Engineer: The binder covers a largely helical surface of an ESAT-6-like protein from Bacilli, a long nonpolar strip bordered by charged side chains.

The target sequence is: MSGQIRMSPAELRDRSKTYGRKGQDIEQILRELEQLQEQLRGEWEGEAFRKFDDQFQQLKPKVTDFSNLMHQIEQQLSKTATAVEENDAALSRNFGLN

The starting minibinder is: MSKEKEEELEQIKKAAIEFIDKKPDPSDIAKVLIPLLEVWNILVEDFPEFGANADPDDEPDLVIDFFKFLLEFLRKARAKAKEKKK

A model of the two together, with the target as the first chain:
């Protein structure tokens, strides 16, 4: 419904922060996985492991793109919250409240 | 994301955990992990484009949970492989 477009600034900022935290969490886990995978390359051999490692390397940029999308949504929600606040302040001034 | 795909991923993860407890070698571990990554690559391609209305406690949590599982699974598998060496 149109209710999502009319979220309060506080609700928008809360959702914005959640997206930012989730993006950071994804990035941290991916860094830990990269470190472990590098260690496994020195310890594990075989065609099946190399195939797994190749698939993991192909997946990494897709995950990075997803975390970047989380940060883009974070920024969009924060900007929307500010715009709503500025519109409310402008309406208050126009009605002579200052 | 469909509930069927989430349930399929959970069943594969459960089977992988049970498999690791049966003392797999690195080749057997990789054979279990390849289907997991194939399912994940399909899920990523089917992700709807995110908009401001997407629930941040849905698709991002699925990604986080999958990679947490993968990290823990690989750590356990590495430890099991070291036990088998002697």
């Amino acid at each position: 419904m149109s209710g999502q477009i009319r979220m309060s600034p506080a609700e928008l900022r809360d959702r914005s922060k959640t997206y930012g935290r989730k993006g950071q969490d994804i990035e941290q886990i991916l860094r830990e996985l990269e470190q472990l995978q590098e260690q496994l390359r020195g310890e594990w051999e075989g065609e099946a492991f190399r195939k797994f490692d190749d698939q993991f390397q192909q997946l990494k940029p897709k995950v990075t793109d997803f975390s970047n999308l989380m940060h883009q949504i974070e920024q969009q929600l924060s900007k929307t919250a500010t715009a709503v606040e500025e519109n409310d302040a402008a309406l208050s001034r126009n009605f002579g409240l200052n | 994301m469909s509930k069927e795909k989430e349930e399929e991923l959970e069943q594969i993860k459960k089977a992988a955990i049970e498999f690791i407890d049966k003392k797999p070698d690195p080749s057997d571990i990789a054979k279990v992990l390849i289907p997991l990554l194939e399912v994940w690559n399909i899920l990523v391609e089917d992700f709807p484009e995110f908009g401001a209305n997407a629930d941040p406690d849905d698709e991002p949590d699925l990604v986080i949970d999958f990679f947490k599982f993968l990290l823990e699974f690989l750590r356990k598998a590495r430890a099991k492989a070291k036990e088998k060496k002697k």

How does it sit?

Analyst: Its second and third helices lie along the strip, from the target's loop residue Trp44, past Phe52 and Leu59, to Phe66. Every structure and outcome here is computed, and none is measured. Each mutant is compared with the baseline, the best design so far.

Engineer: What happens with binder edits Pro26His and Phe67Val?

Analyst: The pair is predicted to be strongly deleterious. Pro26, in the second helix, rests on the target's Trp44, while Phe67, in the third, sits among the target's Ile29, Leu33, Leu59 and Val63. The mutant has no reliable pose. Valine probably underfills that pocket, though histidine may also contribute.

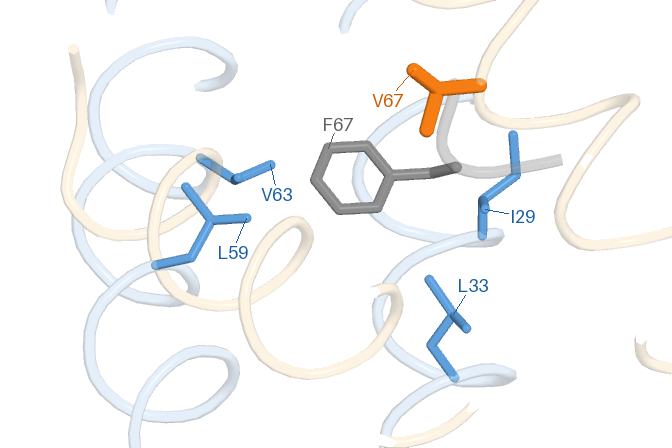
Phe67Val overlaid on the earlier pose near target Ile29, Leu33, Leu59 and Val63, with the old side chain gray, the new one orange and target residues blue. Each close-up shows one of several predicted models, with close polar atoms joined by dashes; the text counts only contacts that most of the models share.

Engineer: And Leu37Val with Phe67Trp?

Analyst: This mutant is predicted to be plainly deleterious. Leu37, in the second helix, normally meets the target's Phe52, Gln55 and Phe56. Valine may fall short of them, and tryptophan may crowd the pocket at binder position 67, but the placement is too uncertain to tell.

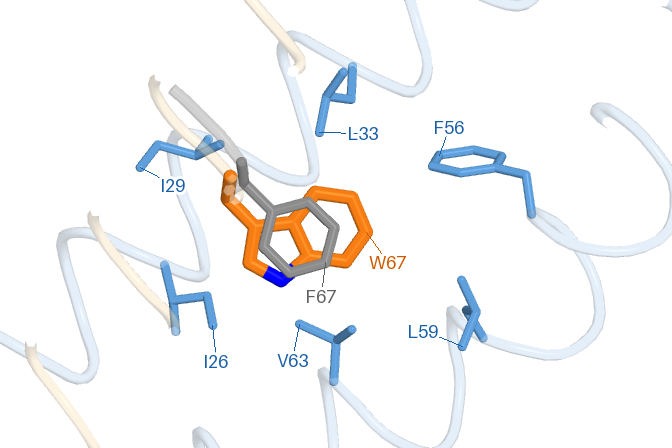
Phe67Trp with target Ile26, Ile29, Leu33, Phe56, Leu59 and Val63.

Engineer: What about Ile64Ser and Leu71Tyr, in the third helix?

Analyst: They are predicted to be strongly deleterious. Ile64 covers the target's Lys22, Ile26 and Ile29, and Leu71 lies against its Glu32 and Leu33. No dependable pose emerges. Serine offers little nonpolar surface, and tyrosine could be too bulky.

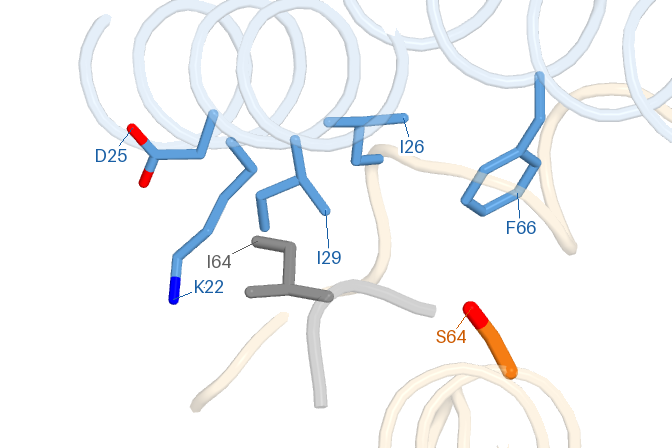
Ile64Ser overlaid on the earlier pose, with target Lys22, Ile26, Ile29 and Phe66.

Engineer: How do Ile29Leu and Ile64Gln fare?

Analyst: The predicted effect is severely deleterious. The binder's Ile29, in the second helix, touches the target's Trp44 in the baseline, but the mutant cannot be placed with confidence. Glutamine, like serine, may be too polar for the target's isoleucines, although neither edit appears alone.

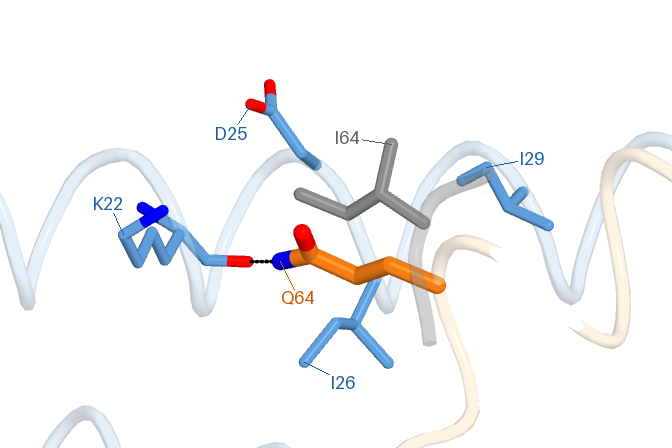
Ile64Gln with target Lys22, Asp25, Ile26 and Ile29.

Engineer: What about Val44Ile and Pro48Asp, in the second helix?

Analyst: Together they are predicted to be strongly beneficial, and this becomes the baseline. Val44 meets the target's Lys62; the longer isoleucine also reaches its Phe66. Binder position 48 has no stable contact either way, though removing proline may steady the helix. The binder's Ala30 gains target Phe49 and its Phe47 gains target Met70, while a few third-helix contacts lapse. Either edit could be responsible.

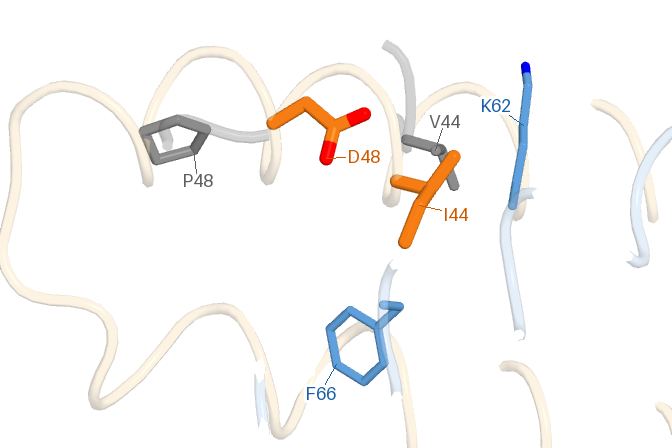
Val44Ile and Pro48Asp, with target Lys62 and Phe66.

Engineer: From there, Trp40Gln and Ala81His?

Analyst: That combination is predicted to be highly deleterious. Trp40, in the second helix, covers the target's Leu59 and Val63, whereas glutamine makes no lasting contact. Ala81, in the third, rests on target Trp44, which histidine only grazes. Losing the broad aromatic ring is a plausible cost.

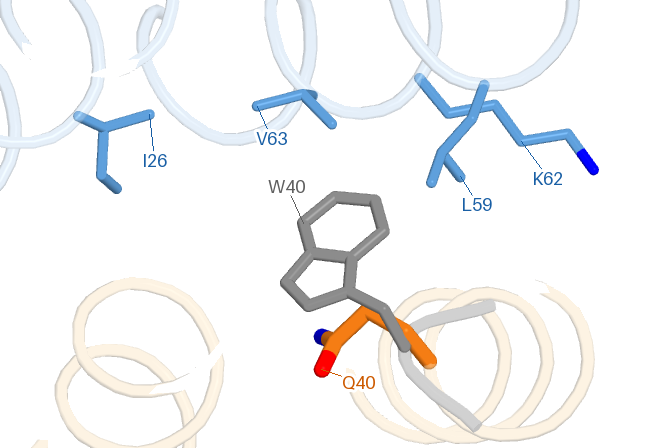
Trp40Gln with target Ile26, Leu59, Lys62 and Val63.

Engineer: And Ala30Glu with Ala81His?

Analyst: Here the prediction is strongly deleterious. Ala30, in the second helix, nestles against the target's Ala48 and Phe49; glutamate keeps only Ala48. His81 touches target Trp44, but the binder's Pro26 loses it, and its Asn41 loses a hydrogen bond to target Lys62. A long, charged side chain may fit poorly in alanine's space.

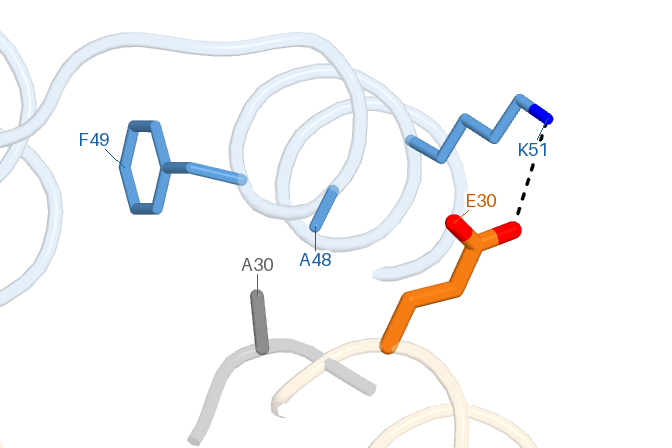
Ala30Glu with target Ala48, Phe49 and Lys51.

Engineer: What do Leu33Met and Asp57Glu do?

Analyst: They are predicted to be clearly beneficial, and both enter the baseline. Methionine, in the second helix, keeps leucine's contact with target Phe52. Glutamate, in the loop, keeps aspartate's salt bridge to target Arg15. The gains lie elsewhere: binder Ala30 reaches target Phe52, Trp40 reaches target Lys62, and Ile34 forms a backbone hydrogen bond with target Gln55, although Ala81 leaves target Trp44. The more flexible side chains may let the binder settle closer.

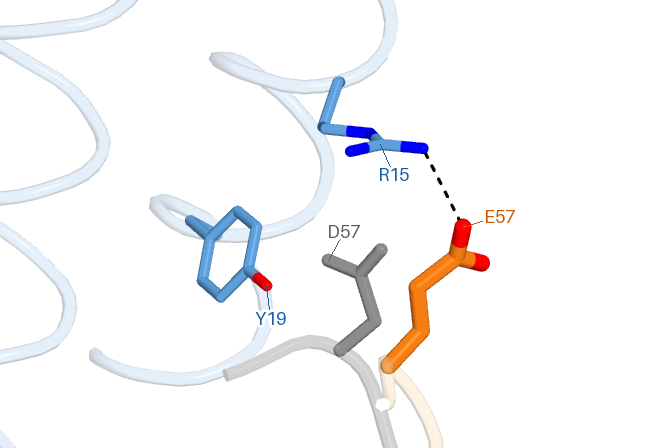
Asp57Glu with target Arg15 and Tyr19.

Engineer: How about Leu36Ala and Ala81His?

Analyst: A large deleterious effect is predicted. Neither leucine nor alanine at binder position 36 holds a target contact. His81 picks up target Trp44, yet the second helix loses contacts with target Ala48, Phe49 and Gln55. Leu36 may support that helix from within, but histidine, shared by several deleterious mutants, is also suspect.

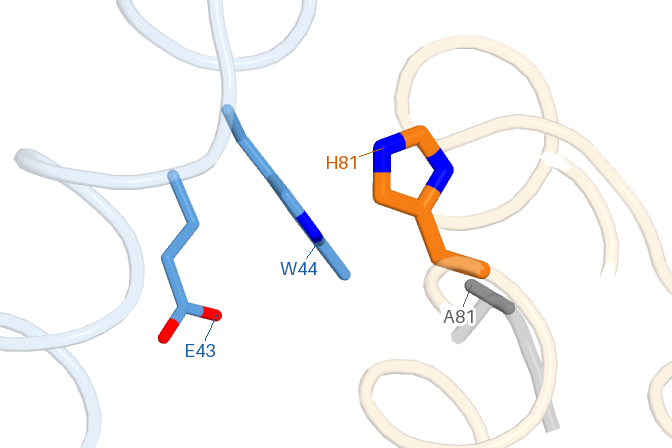
Ala81His with target Glu43 and Trp44.

Engineer: What comes of Gly51Leu and Arg75Leu?

Analyst: They are predicted to be strongly deleterious. Replacing the second helix's Gly51 adds a contact with target Leu69. In the third helix, Arg75's salt bridge to target Glu32 gives way to leucine touching target Leu36. Meanwhile, binder Ala30 loses target Phe49 and Phe52, so the added bulk may disturb how the binder sits.

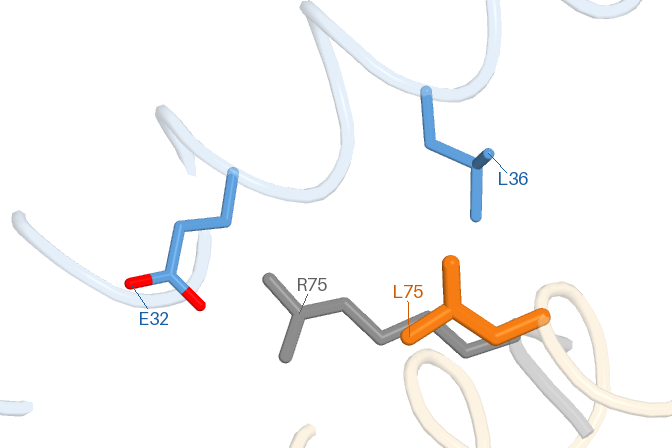
Arg75Leu with target Glu32 and Leu36.

Engineer: And Phe67Asn with Leu71Ile?

Analyst: This pair is predicted to be severely deleterious. The baseline's Phe67 lies among the target's Ile26, Ile29, Leu30, Leu33, Leu59 and Val63, with Leu71 beside it on target Ile29, Glu32 and Leu33. The mutant yields no trustworthy pose. Small, polar asparagine seems ill suited to such a greasy pocket, though isoleucine's branching may also matter.

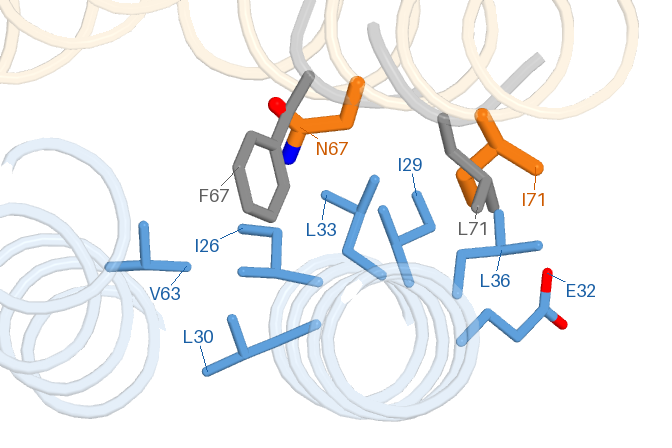
Phe67Asn and Leu71Ile with target Ile26, Ile29, Leu30, Glu32, Leu33 and Val63.

Engineer: What about Ile29Val and Arg75Glu?

Analyst: The result is predicted to be neutral, so the baseline stays. Valine preserves the contact with target Trp44. Glutamate replaces the salt bridge with a like charge near target Glu32, at no evident net cost. That bridge therefore looks dispensable, which casts more suspicion on Gly51Leu in the earlier pair.

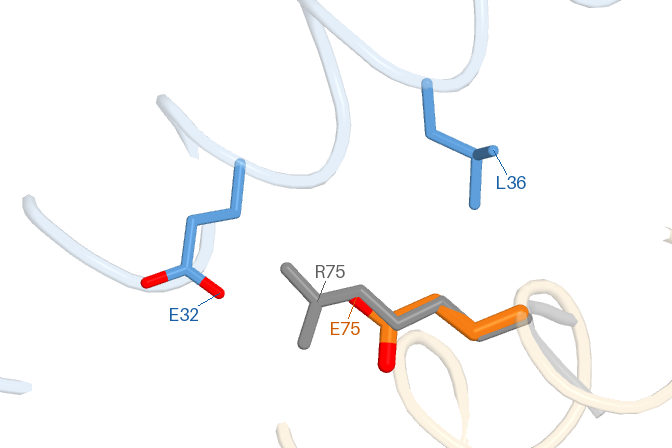
Arg75Glu with target Glu32 and Leu36.

Engineer: And Ile64Met with Lys82Tyr, in the third helix?

Analyst: They are predicted to be plainly deleterious. Methionine keeps the target's Lys22, Ile26 and Phe66 and adds its Asp25. Tyrosine lies against and hydrogen-bonds to target Glu43, which lysine only brushes. These added contacts do not explain the decline.

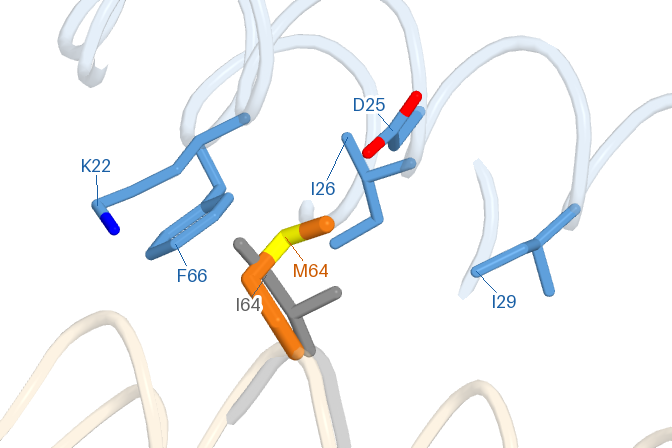
Ile64Met with target Lys22, Asp25, Ile26, Ile29 and Phe66.

Engineer: How do Asp61Ser and Leu71Thr, on that same helix, compare?

Analyst: The prediction is clearly deleterious. Serine reduces a salt bridge with target Lys22 to a hydrogen bond. Threonine keeps target Glu32 and Leu33 but loses Ile29. Both weaker charge pairing and thinner nonpolar coverage could contribute.

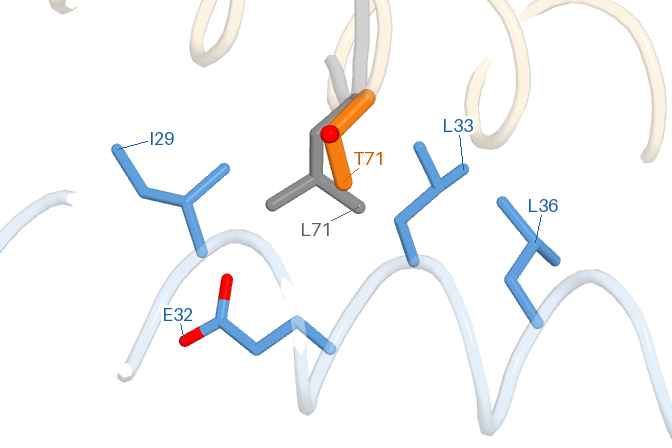
Leu71Thr with target Ile29, Glu32, Leu33 and Leu36.

Engineer: What about Asp48Glu and Asp55Glu?

Analyst: These are predicted to be neutral and are not kept. Asp48 only skims target Leu69, and the loop's Asp55 skims target Arg15. Neither glutamate holds a contact. Lengthening a peripheral side chain while keeping its charge seems to matter little here.

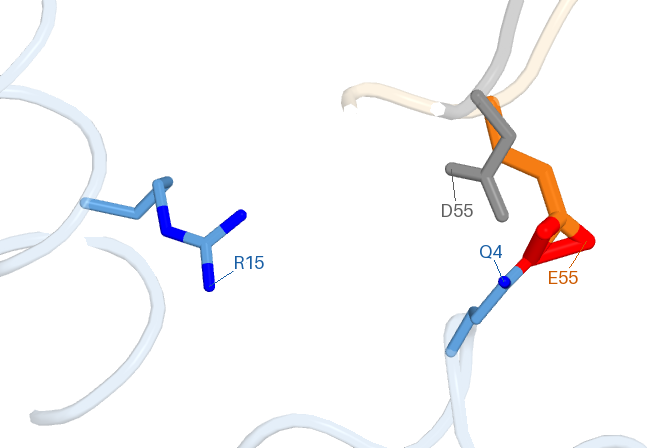
Asp55Glu with target Gln4 and Arg15.

Engineer: And Glu38Pro with Ile44Lys, in the second helix?

Analyst: That mutant is predicted to be strongly deleterious. Proline loses glutamate's faint contact with target Gln55. Lysine abandons target Lys62 and Phe66 and hydrogen-bonds to Gln55 instead. The pose shifts, shedding contacts with target Trp44, Ala48 and Phe49. Proline may distort the helix, and lysine may be repelled by target Lys62.

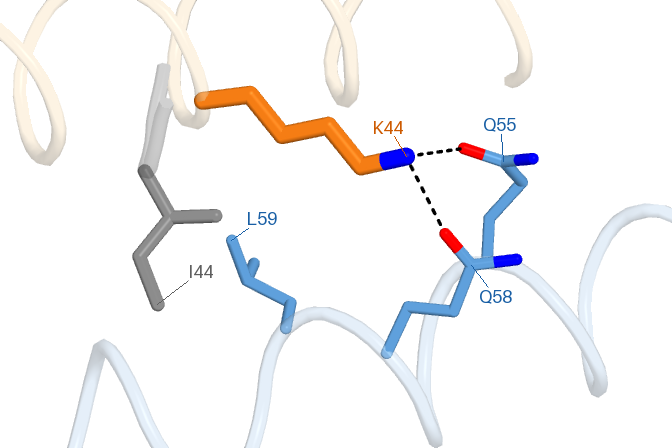
Ile44Lys with the old binder overlaid on the new pose, beside target Gln55, Gln58 and Leu59.

Engineer: What happens with Met33Ile and Lys68Arg?

Analyst: The predicted effect is highly deleterious. Isoleucine still touches target Phe52, and arginine, in the third helix, still touches target Ile29. However, binder Ala30 and Lys31 lose their contacts around target Ala48, Phe49 and Phe52. Isoleucine branches nearer the backbone than methionine or leucine and may hold the helix away, though arginine's role is unresolved.

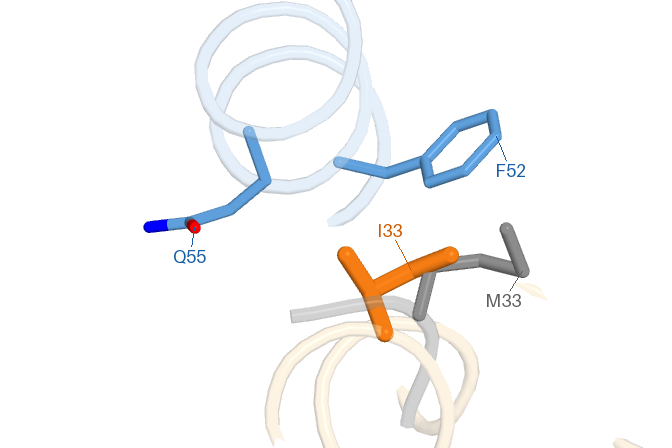
Met33Ile with the old binder overlaid on the new pose, beside target Phe52 and Gln55.

Engineer: How about Ile29Leu and Lys31Leu?

Analyst: They are predicted to be strongly deleterious. Binder Leu29 retains target Trp44, but Leu31 loses lysine's contact with target Ala48, and the backbone hydrogen bond with target Gln55 disappears. Binder position 29 may prefer the branching of isoleucine or valine, although leucine never appears there without another edit.

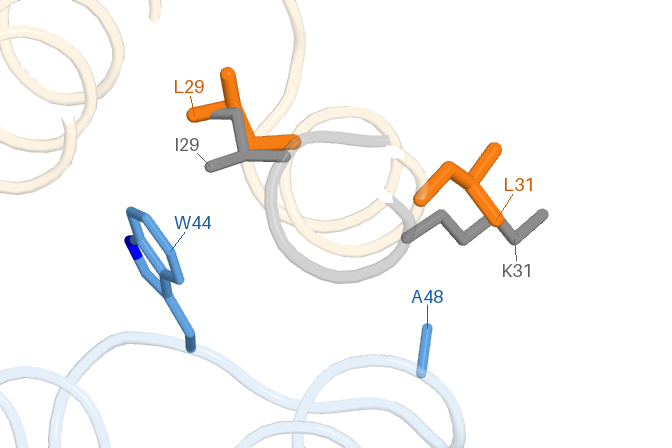
Ile29Leu and Lys31Leu with target Trp44 and Ala48.

Engineer: And Phe47Tyr with Arg78Leu?

Analyst: This pair is predicted to be severely deleterious. Tyrosine keeps the second helix's contacts with target Phe66, Leu69 and Met70. Leucine, in the third helix, keeps target Leu40 and adds Gln39, but forfeits the salt bridge to Glu43. Binder Ala30 again loses target Phe49 and Phe52. The cost could be the missing charge or a hydroxyl in nonpolar surroundings.

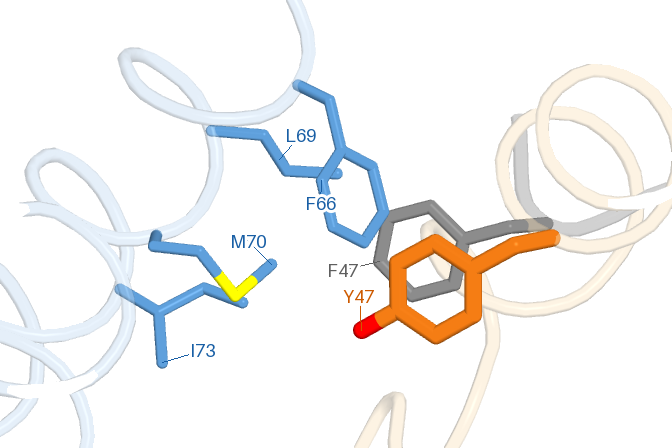
Phe47Tyr with target Phe66, Leu69, Met70 and Ile73.

Engineer: Which design comes out best overall?

Analyst: The one carrying Leu33Met, Val44Ile, Pro48Asp and Asp57Glu. It is predicted to be far better than the start, with a confidently modelled interface.

Its sequence is: MSKEKEEELEQIKKAAIEFIDKKPDPSDIAKVMIPLLEVWNILIEDFDEFGANADPEDEPDLVIDFFKFLLEFLRKARAKAKEKKK

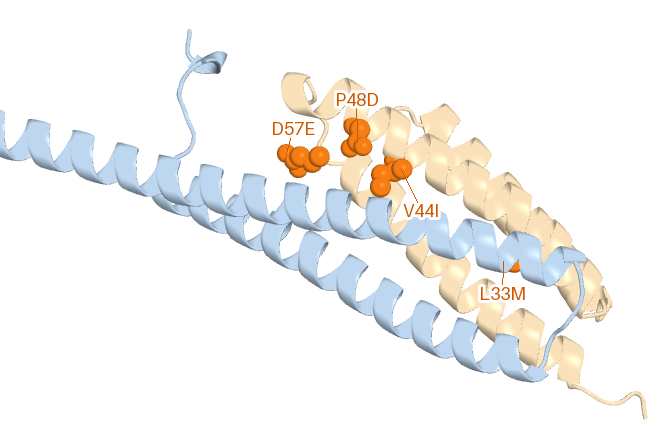
The final complex, with the target pale blue, the binder pale orange and side chains that differ from the start as orange spheres.

Engineer: So what does this target want from a binder?

Analyst: The predictions favor well-fitted nonpolar side chains along both helices, though paired edits leave individual preferences tentative. On the binder's third helix, that means Phe67 in the central pocket, flanked by Ile64 and Leu71. On the second, it means a small Ala30, Met33 and Leu37 against target Phe52, Trp40 over target Leu59 and Val63, and Ile44 and Phe47 at target Phe66. Isoleucine or valine suits binder position 29, beside target Trp44.

Around the edges, the favored design pairs binder Glu57, Asp61 and Arg78 with target Arg15, Lys22 and Glu43, respectively. Binder positions 48 and 55 accept either acidic residue, and 75 appears to tolerate charge reversal.

The predictions argue against shrinking the core side chains or making them polar, adding bulk at binder positions 30 or 51, and putting proline inside the second helix. They also disfavor new contacts that come at the expense of the close fit around the target's Ala48, Phe49 and Phe52.